The target is a bacterial tRNA-specific adenosine deaminase.

Target sequence: MFPGASSTKSRGSPGLPTIFRGNRRRPSSGNRRNNRALKPGISSLSSDEHWMHAALRQAQQAEAGQEVPVGAVVVYQGQLVGQGCNRSITDIDPSAHAEVVAMRAAARFLNNYRLLDATLFVTLEPCVMCVGAMLHARIKRLVFGAYDPKTGAAGSMFDLITDSRHNHAVEVTGGVLEQECSHLLKDFFQERR

Starting minibinder sequence: MTPSQRLFQVINELWAIMERMVDSGEASREDLIAMLRRINEMMEILGELEAIEAEERRRREGQ

Predicted structure:
Amino acid sequence: MFPGASSTKSRGSPGLPTIFRGNRRRPSSGNRRNNRALKPGISSLSSDEHWMHAALRQAQQAEAGQEVPVGAVVVYQGQLVGQGCNRSITDIDPSAHAEVVAMRAAARFLNNYRLLDATLFVTLEPCVMCVGAMLHARIKRLVFGAYDPKTGAAGSMFDLITDSRHNHAVEVTGGVLEQECSHLLKDFFQERR
Amino acid sequence: MTPSQRLFQVINELWAIMERMVDSGEASREDLIAMLRRINEMMEILGELEAIEAEERRRREGQ
């Protein structure tokens, strides 16, 4: 069992239960400067890279199912609370993108359609539909891997998610494990030409 | 399969079980949270194992 590295948040957030009070995870941050999780040969990844690898594992499941290989995870209070991969073909559902699947799973687990203070990790820059879903869910932060020049709505085709006219602001980080995320997509499309 | 790939399969199976427990409503909230915590601890172990395996591959390829 891994002990936590710091105290948990001791007060509940409005709209979401404090399900991890008294439990600790090692603190996570974006790079090696905050390396309490970094040990030689064992834990060299940043927290964002750790969670993007989890999203990549979901993307590989989509590929095995002959879906476009996009994966996503939702993290709340340092814990994975939702995961999913693209299932549009499998579920016969044009909205079953990895982000939506992962947010639905998180919402069911947390028993709340608002995902306040949650971070969404996704291997491909989200499209307009998924940005809309994130805004409705009140996601605190979006982290994505590969940019999508065709349909990306977090800085490529559009920059919808950071538009100040929304009644909710989302922090955005792109390019985490970008090469790995992009490579999986390129391989998938090359094999199917 | 690598040890990390085997662990990932176990984690996926446990995740699927947890999702069914959530959907059925038969499990207590406390038990669901405890299960989620164990899954997350295994995910941390998985990441560490993947890092060890990746480092070993780099050493072999650098020979």

Every structure and outcome below is a computed prediction, and none was measured at the bench.

## Mutant 1: Trp15Ser/Arg37Thr

Trp15, in the binder's first helix, lay across a target strand from Leu80 to Gln83, while Arg37, in the second helix, rested on target Phe20. Predicted binding fell far below that of the starting design, which remained the current lead. The mutant could not be placed reliably, perhaps because serine cannot cover the surface an indole ring does.

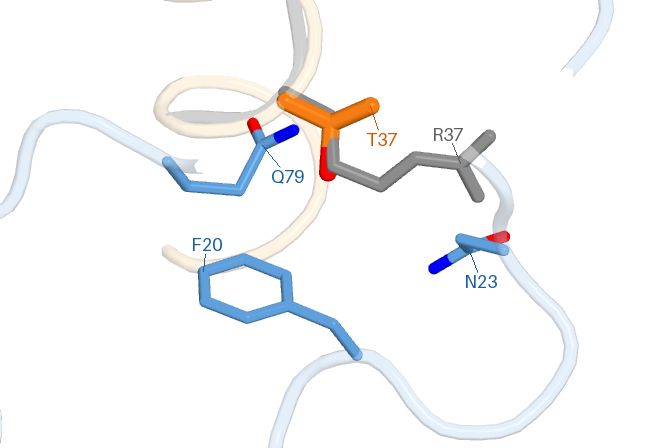
Arg37Thr laid onto the lead's pose near target Phe20, Asn23 and Gln79, with the old side chain gray, the new one orange and target residues blue. These views use one predicted model apiece and draw its polar contacts as dashes; the text follows the consensus of the predictions, so the two can differ.

## Mutant 2: Trp15Val/Glu48Val

Binder Trp15 covered the target strand, whereas Glu48 had no lasting contact. The mutant was expected to bind much less avidly than the current lead. No dependable pose emerged. Valine is hydrophobic but small, so the missing ring was the likelier cause.

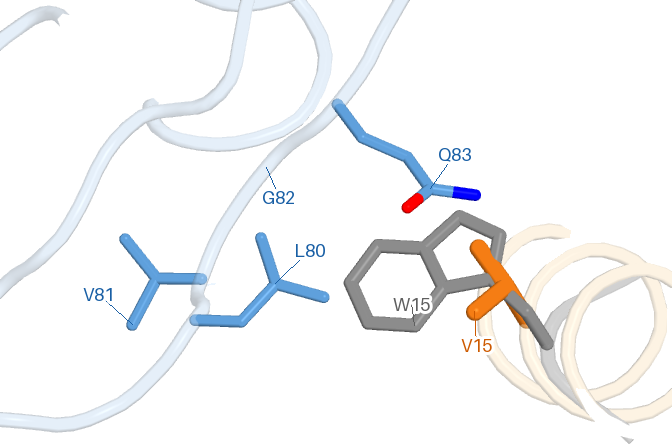
Trp15Val beside target Leu80, Val81, Gly82 and Gln83.

## Mutant 3: Arg37Lys/Ala51Leu

In the binder's second helix, Arg37 leaned on target Phe20 and Ala51 on target Ile42. The mutations seemed to leave predicted affinity intact and were not kept. Lys37 only grazed target Ile19 and Gln79, and Leu51 brushed Gly41, Ile42 and Ser44. Neither original contact appeared essential, although lysine did preserve a long, positive side chain.

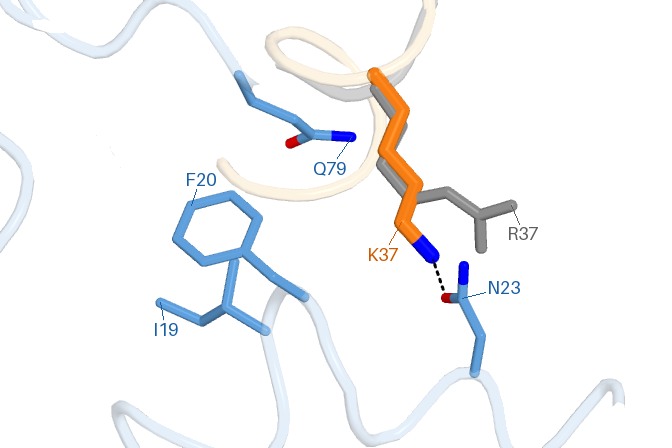
Arg37Lys near target Ile19, Phe20, Asn23 and Gln79.

## Mutant 4: Leu36Ile/Glu50Gln

Binder Leu36 sat against a hydrophobic patch of target Phe20, Val81 and Phe109, and Glu50 formed a salt bridge with target Arg57. The model expected binding to fall sharply, and the binder's position became uncertain. Isoleucine branches near the backbone and may have fitted poorly, while glutamine removed the charge that paired with Arg57. Either could have been responsible.

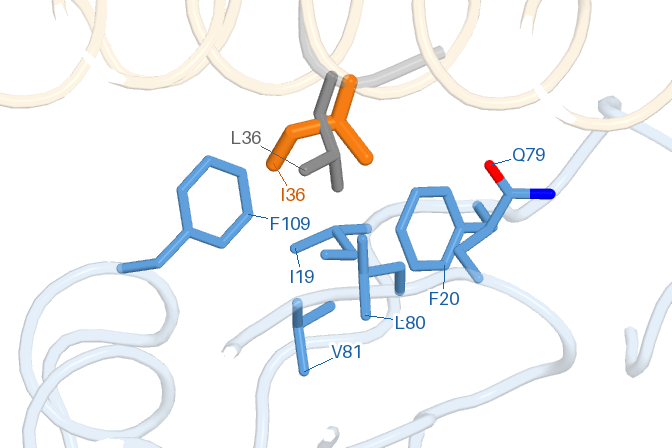
Leu36Ile overlaid on the lead's pose, with target Phe20, Val81, Phe109 and their neighbors.

## Mutant 5: Trp15His/Val22Met

Along the binder's first helix, Trp15 met the target strand and Val22 met target Arg108 and Phe109. The modelled interface was much less stable than the current lead's, with no trustworthy arrangement of the chains. Histidine is aromatic but smaller and more polar than tryptophan, and may have covered the strand poorly. Met22 could also have contributed.

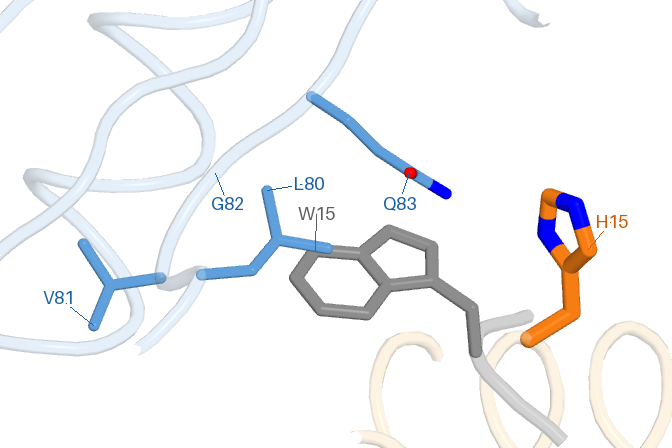
Trp15His superimposed on the lead's pose at target Leu80 through Gln83.

## Mutant 6: Asn40Tyr/Ile45Met

Binder Asn40 packed against target Gln79 and Leu80, hydrogen bonding to Gln79 and to the Leu80 backbone. Ile45 had no regular partner. The mutant was predicted to bind far worse, and it found no convincing pose. A bulky ring probably could not replace a small amide that bonded to the edge of a strand.

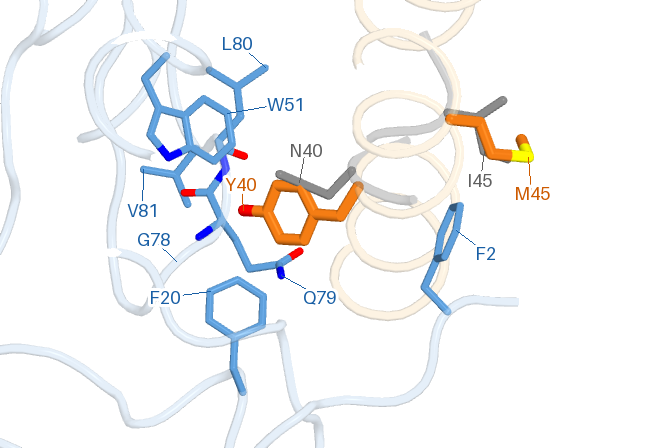
Asn40Tyr/Ile45Met laid onto the lead's pose, with target residues including Phe2, Gln79 and Leu80.

## Mutant 7: Ile45Val/Glu55Val

Neither Ile45 nor Glu55 in the binder's second helix touched the target consistently. Computed binding was on a par with the current lead, which was retained. Both valines also stayed clear of the target, suggesting that these positions contributed little.

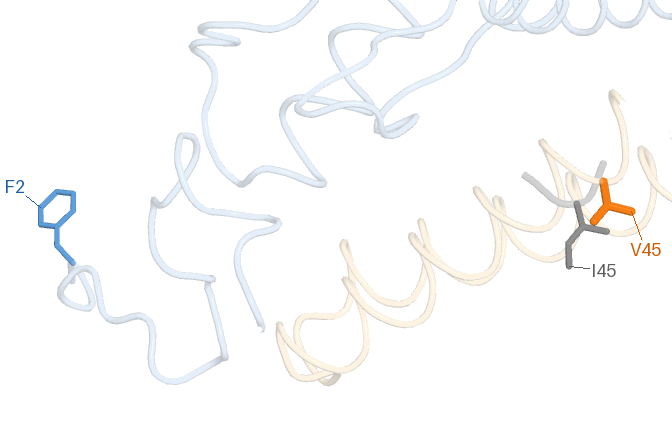
Ile45Val near target Phe2.

## Mutant 8: Leu46Gln/Glu50Trp

Binder Leu46 and Glu50 both engaged target Arg57, the first by packing and the second by charge. The mutant was expected to bind far less avidly than the current lead, and its placement was unresolved. Arginine offers both a hydrocarbon stem and a charged tip, and this pair of mutations probably weakened the hold on each.

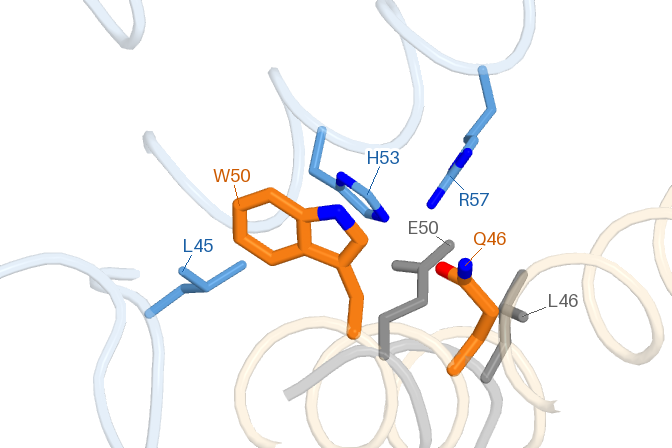
Leu46Gln/Glu50Trp with target Leu45, His53 and Arg57.

## Mutant 9: Glu44Gln/Glu50Pro

Binder Glu44 made only glancing contact with target Arg25, while Glu50 paired with target Arg57. The mutations seemed to diminish predicted affinity. Gln44 skimmed target His50, and Pro50 had no stable contact. The lost salt bridge was a plausible cause, as was proline's tendency to disrupt a helix.

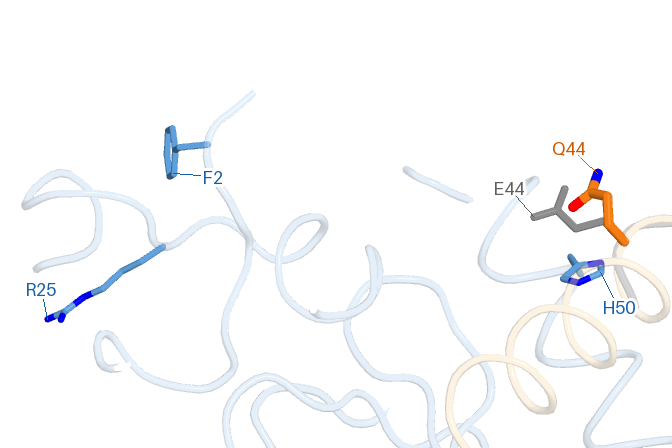
Glu44Gln near target Phe2, Arg25 and His50.

## Mutant 10: Leu36Tyr/Arg37Leu

Binder Leu36 occupied the patch formed by target Phe20, Val81 and Phe109, with Arg37 also touching Phe20. The model expected a steep drop in binding and gave no reliable complex. Tyrosine may have been too rigid and polar for the patch, though the loss of charge at binder position 37 could not be ruled out.

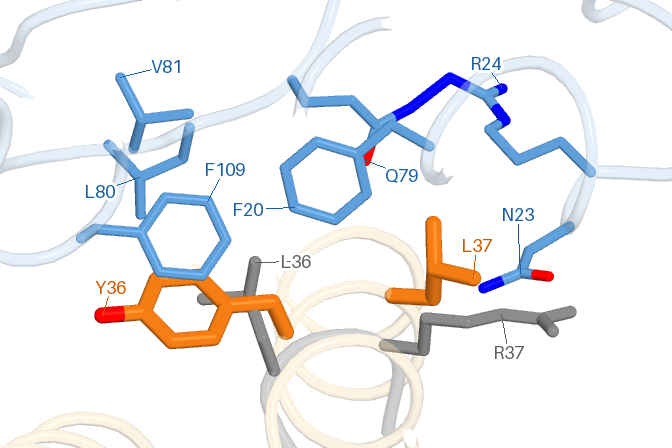
Leu36Tyr/Arg37Leu among target residues including Phe20, Val81 and Phe109.

## Mutant 11: Phe8Trp/Asp23Glu

Binder Phe8 lay on Arg57 and Gln61 of a target helix, and Asp23 lightly touched target Arg108. The predicted interface was less stable than the current lead's, and the pose was doubtful. Both mutations preserved chemistry while adding size, so crowding, perhaps by the larger ring, was one possible explanation.

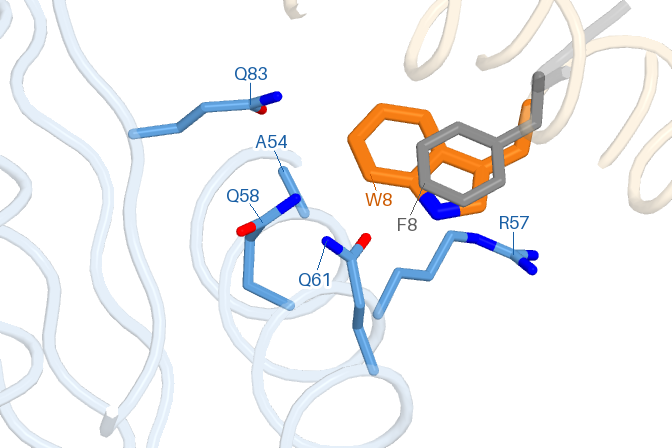
Phe8Trp beside target Ala54, Arg57, Gln58, Gln61 and Gln83.

## Mutant 12: Glu50Asp/Glu55Leu

Binder Glu50 supplied the salt bridge to target Arg57, and Glu55 had no steady partner. The mutant was predicted to bind worse. Asp50 kept the bridge and Leu55 stayed off the target, but the binder shifted. Its Asn12 gained a hydrogen bond to target Gln58, while its Phe8 lost target Gln61. The shorter acid may have pulled the binder out of position to reach Arg57.

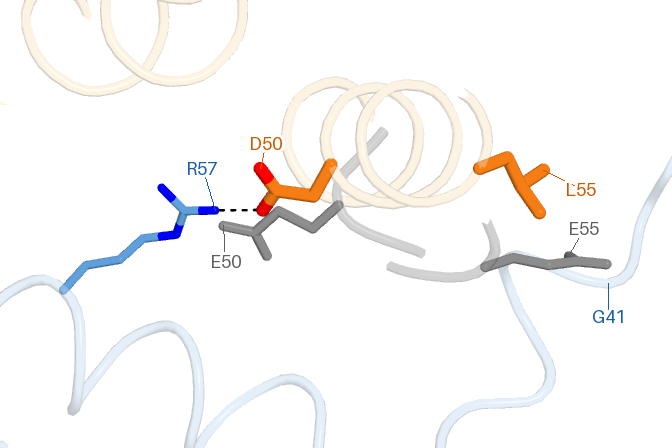
Glu50Asp/Glu55Leu with target Gly41 and Arg57.

## Mutant 13: Arg37Asn/Glu50Tyr

Binder Arg37 rested on target Phe20, and Glu50 was paired with target Arg57. The computed result was a large loss relative to the current lead, with no credible binding arrangement. As in earlier mutants, removal of the acid at position 50 accompanied a decline, although Asn37 may have shared the blame.

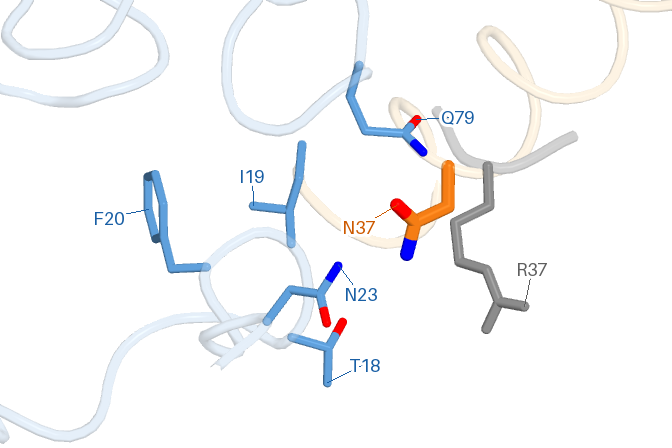
Arg37Asn near target Thr18, Ile19, Phe20, Asn23 and Gln79.

## Mutant 14: Met18Tyr/Leu36Met

Binder Met18 and Leu36 met target Phe109 from different helices, and Leu36 also touched target Phe20 and Val81. The mutant was expected to bind far more avidly, and it became the current lead.

Tyr18 and Met36 kept the same partners, but the pose moved. Binder Trp15 left target Leu80 and Val81 and gained Ala105, while binder Ile33 picked up target Phe109 and Val22 let go of it. Tyrosine may have provided favorable ring packing against Phe109, and flexible, unbranched methionine may have adapted to the patch as isoleucine and tyrosine could not. Neither mutation was tested alone.

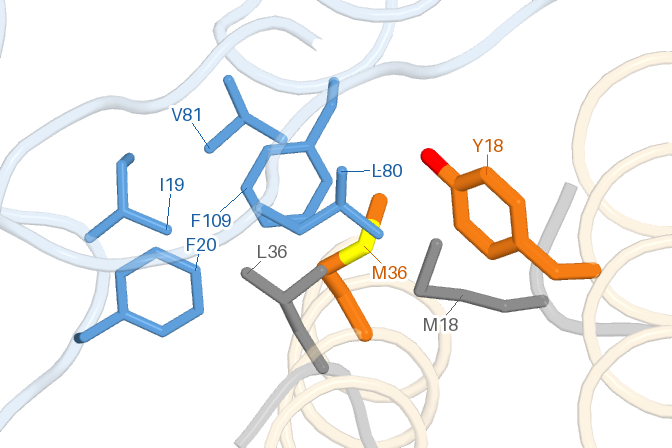
Met18Tyr/Leu36Met with target Ile19, Phe20, Leu80, Val81 and Phe109.

## Mutant 15: Asn12Gln/Gly47Ala

Binder Asn12 hydrogen bonded to target Gln61, and Gly47 had no persistent contact. The mutations seemed to enhance predicted affinity, and both were carried into the current lead. Gln12 bonded instead to target Gln58 and Gln83, while Ala47 just brushed target His50. The longer amide may have helped by spanning the target's helix and strand, and alanine may have steadied the binder's second helix.

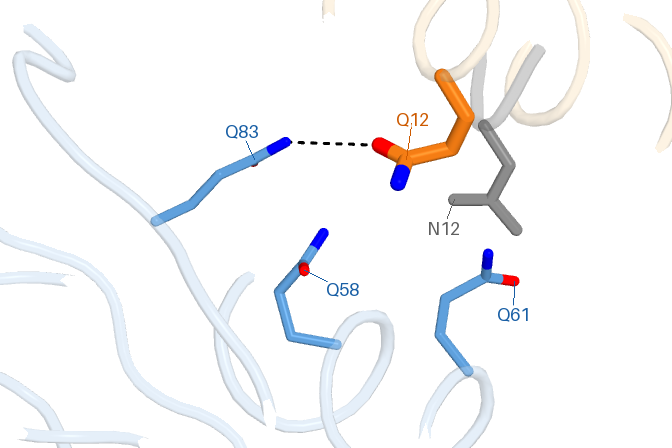
Asn12Gln among target Gln58, Gln61 and Gln83.

## Mutant 16: Ile17Glu/Met43Asn

Binder Ile17 made no regular target contact, and Met43 lay against target Leu80. The model expected binding to rise, so this mutant became the current lead. Glu17 stayed away from the target, and Asn43 only grazed target Arg57 and Leu80. Elsewhere, binder Gln12 added packing and a hydrogen bond with target Gln61. The mutated residues' own contacts did not explain the gain, though the smaller Asn43 may have let the binder settle differently.

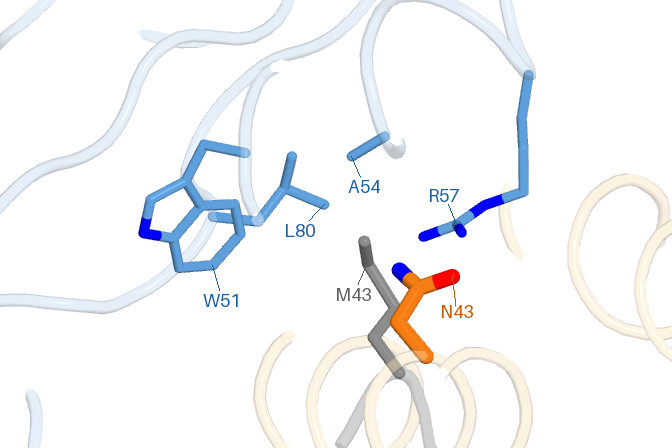
Met43Asn near target Trp51, Ala54, Arg57 and Leu80.

## Mutant 17: Trp15Thr/Asn40Phe

In the current lead, binder Trp15 covered target Gly82, Gln83 and Ala105. Asn40 lay against target Gln79 and Leu80 and bonded to the Leu80 backbone. The modelled interface was much less stable, and the mutant was not kept. It could not be positioned with any certainty, probably because threonine lacked the broad ring, phenylalanine could not make the hydrogen bond, or both.

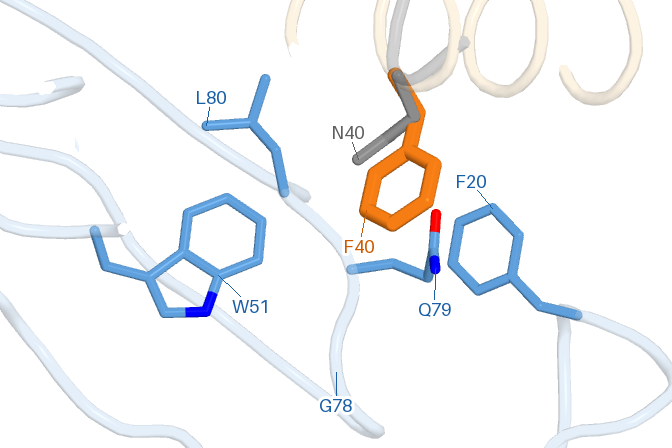
Asn40Phe overlaid on the lead's pose near target Phe20, Trp51, Gly78, Gln79 and Leu80.

## The resulting design

The best design was mutant 16, carrying Asn12Gln/Ile17Glu/Met18Tyr/Leu36Met/Met43Asn/Gly47Ala. It was predicted to bind far better than the starting design, with a confidently modelled interface.

Final sequence: MTPSQRLFQVIQELWAEYERMVDSGEASREDLIAMMRRINEMNEILAELEAIEAEERRRREGQ

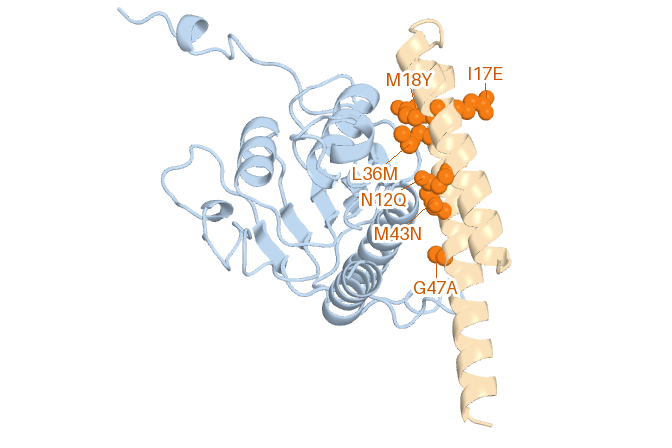
The final complex, with the target pale blue, the binder pale orange and side chains that differ from the start as orange spheres.

## What the target wants

The predictions favored hydrophobic packing around target Phe109, supplied by binder Tyr18, Ile33 and a flexible Met36 that also touched target Val81. Along the target strand, they favored the broad ring of binder Trp15 over Gly82 and Gln83, and the small amide of Asn40 at the Leu80 backbone. Target Arg57 was best served by binder Glu50, with packing from Phe8 and Leu46. A long amide at binder position 12 suited target Gln58, Gln61 and Gln83.

The final model also showed binder Asp23 paired with target Arg108, Arg29 bonded to the target Phe109 backbone, and Glu44 bonded to target His50. Binder positions 45, 51 and 55 tolerated some change, as did position 37 when it was lysine.

The predictions argued against smaller residues at binder position 15, aromatic rings at 40, isoleucine or tyrosine at 36, and shortening or removing the acid at 50. Tryptophan at 8 was also suspect. Because mutations always came in pairs, the patterns that recurred at positions 15, 40 and 50 were the best supported.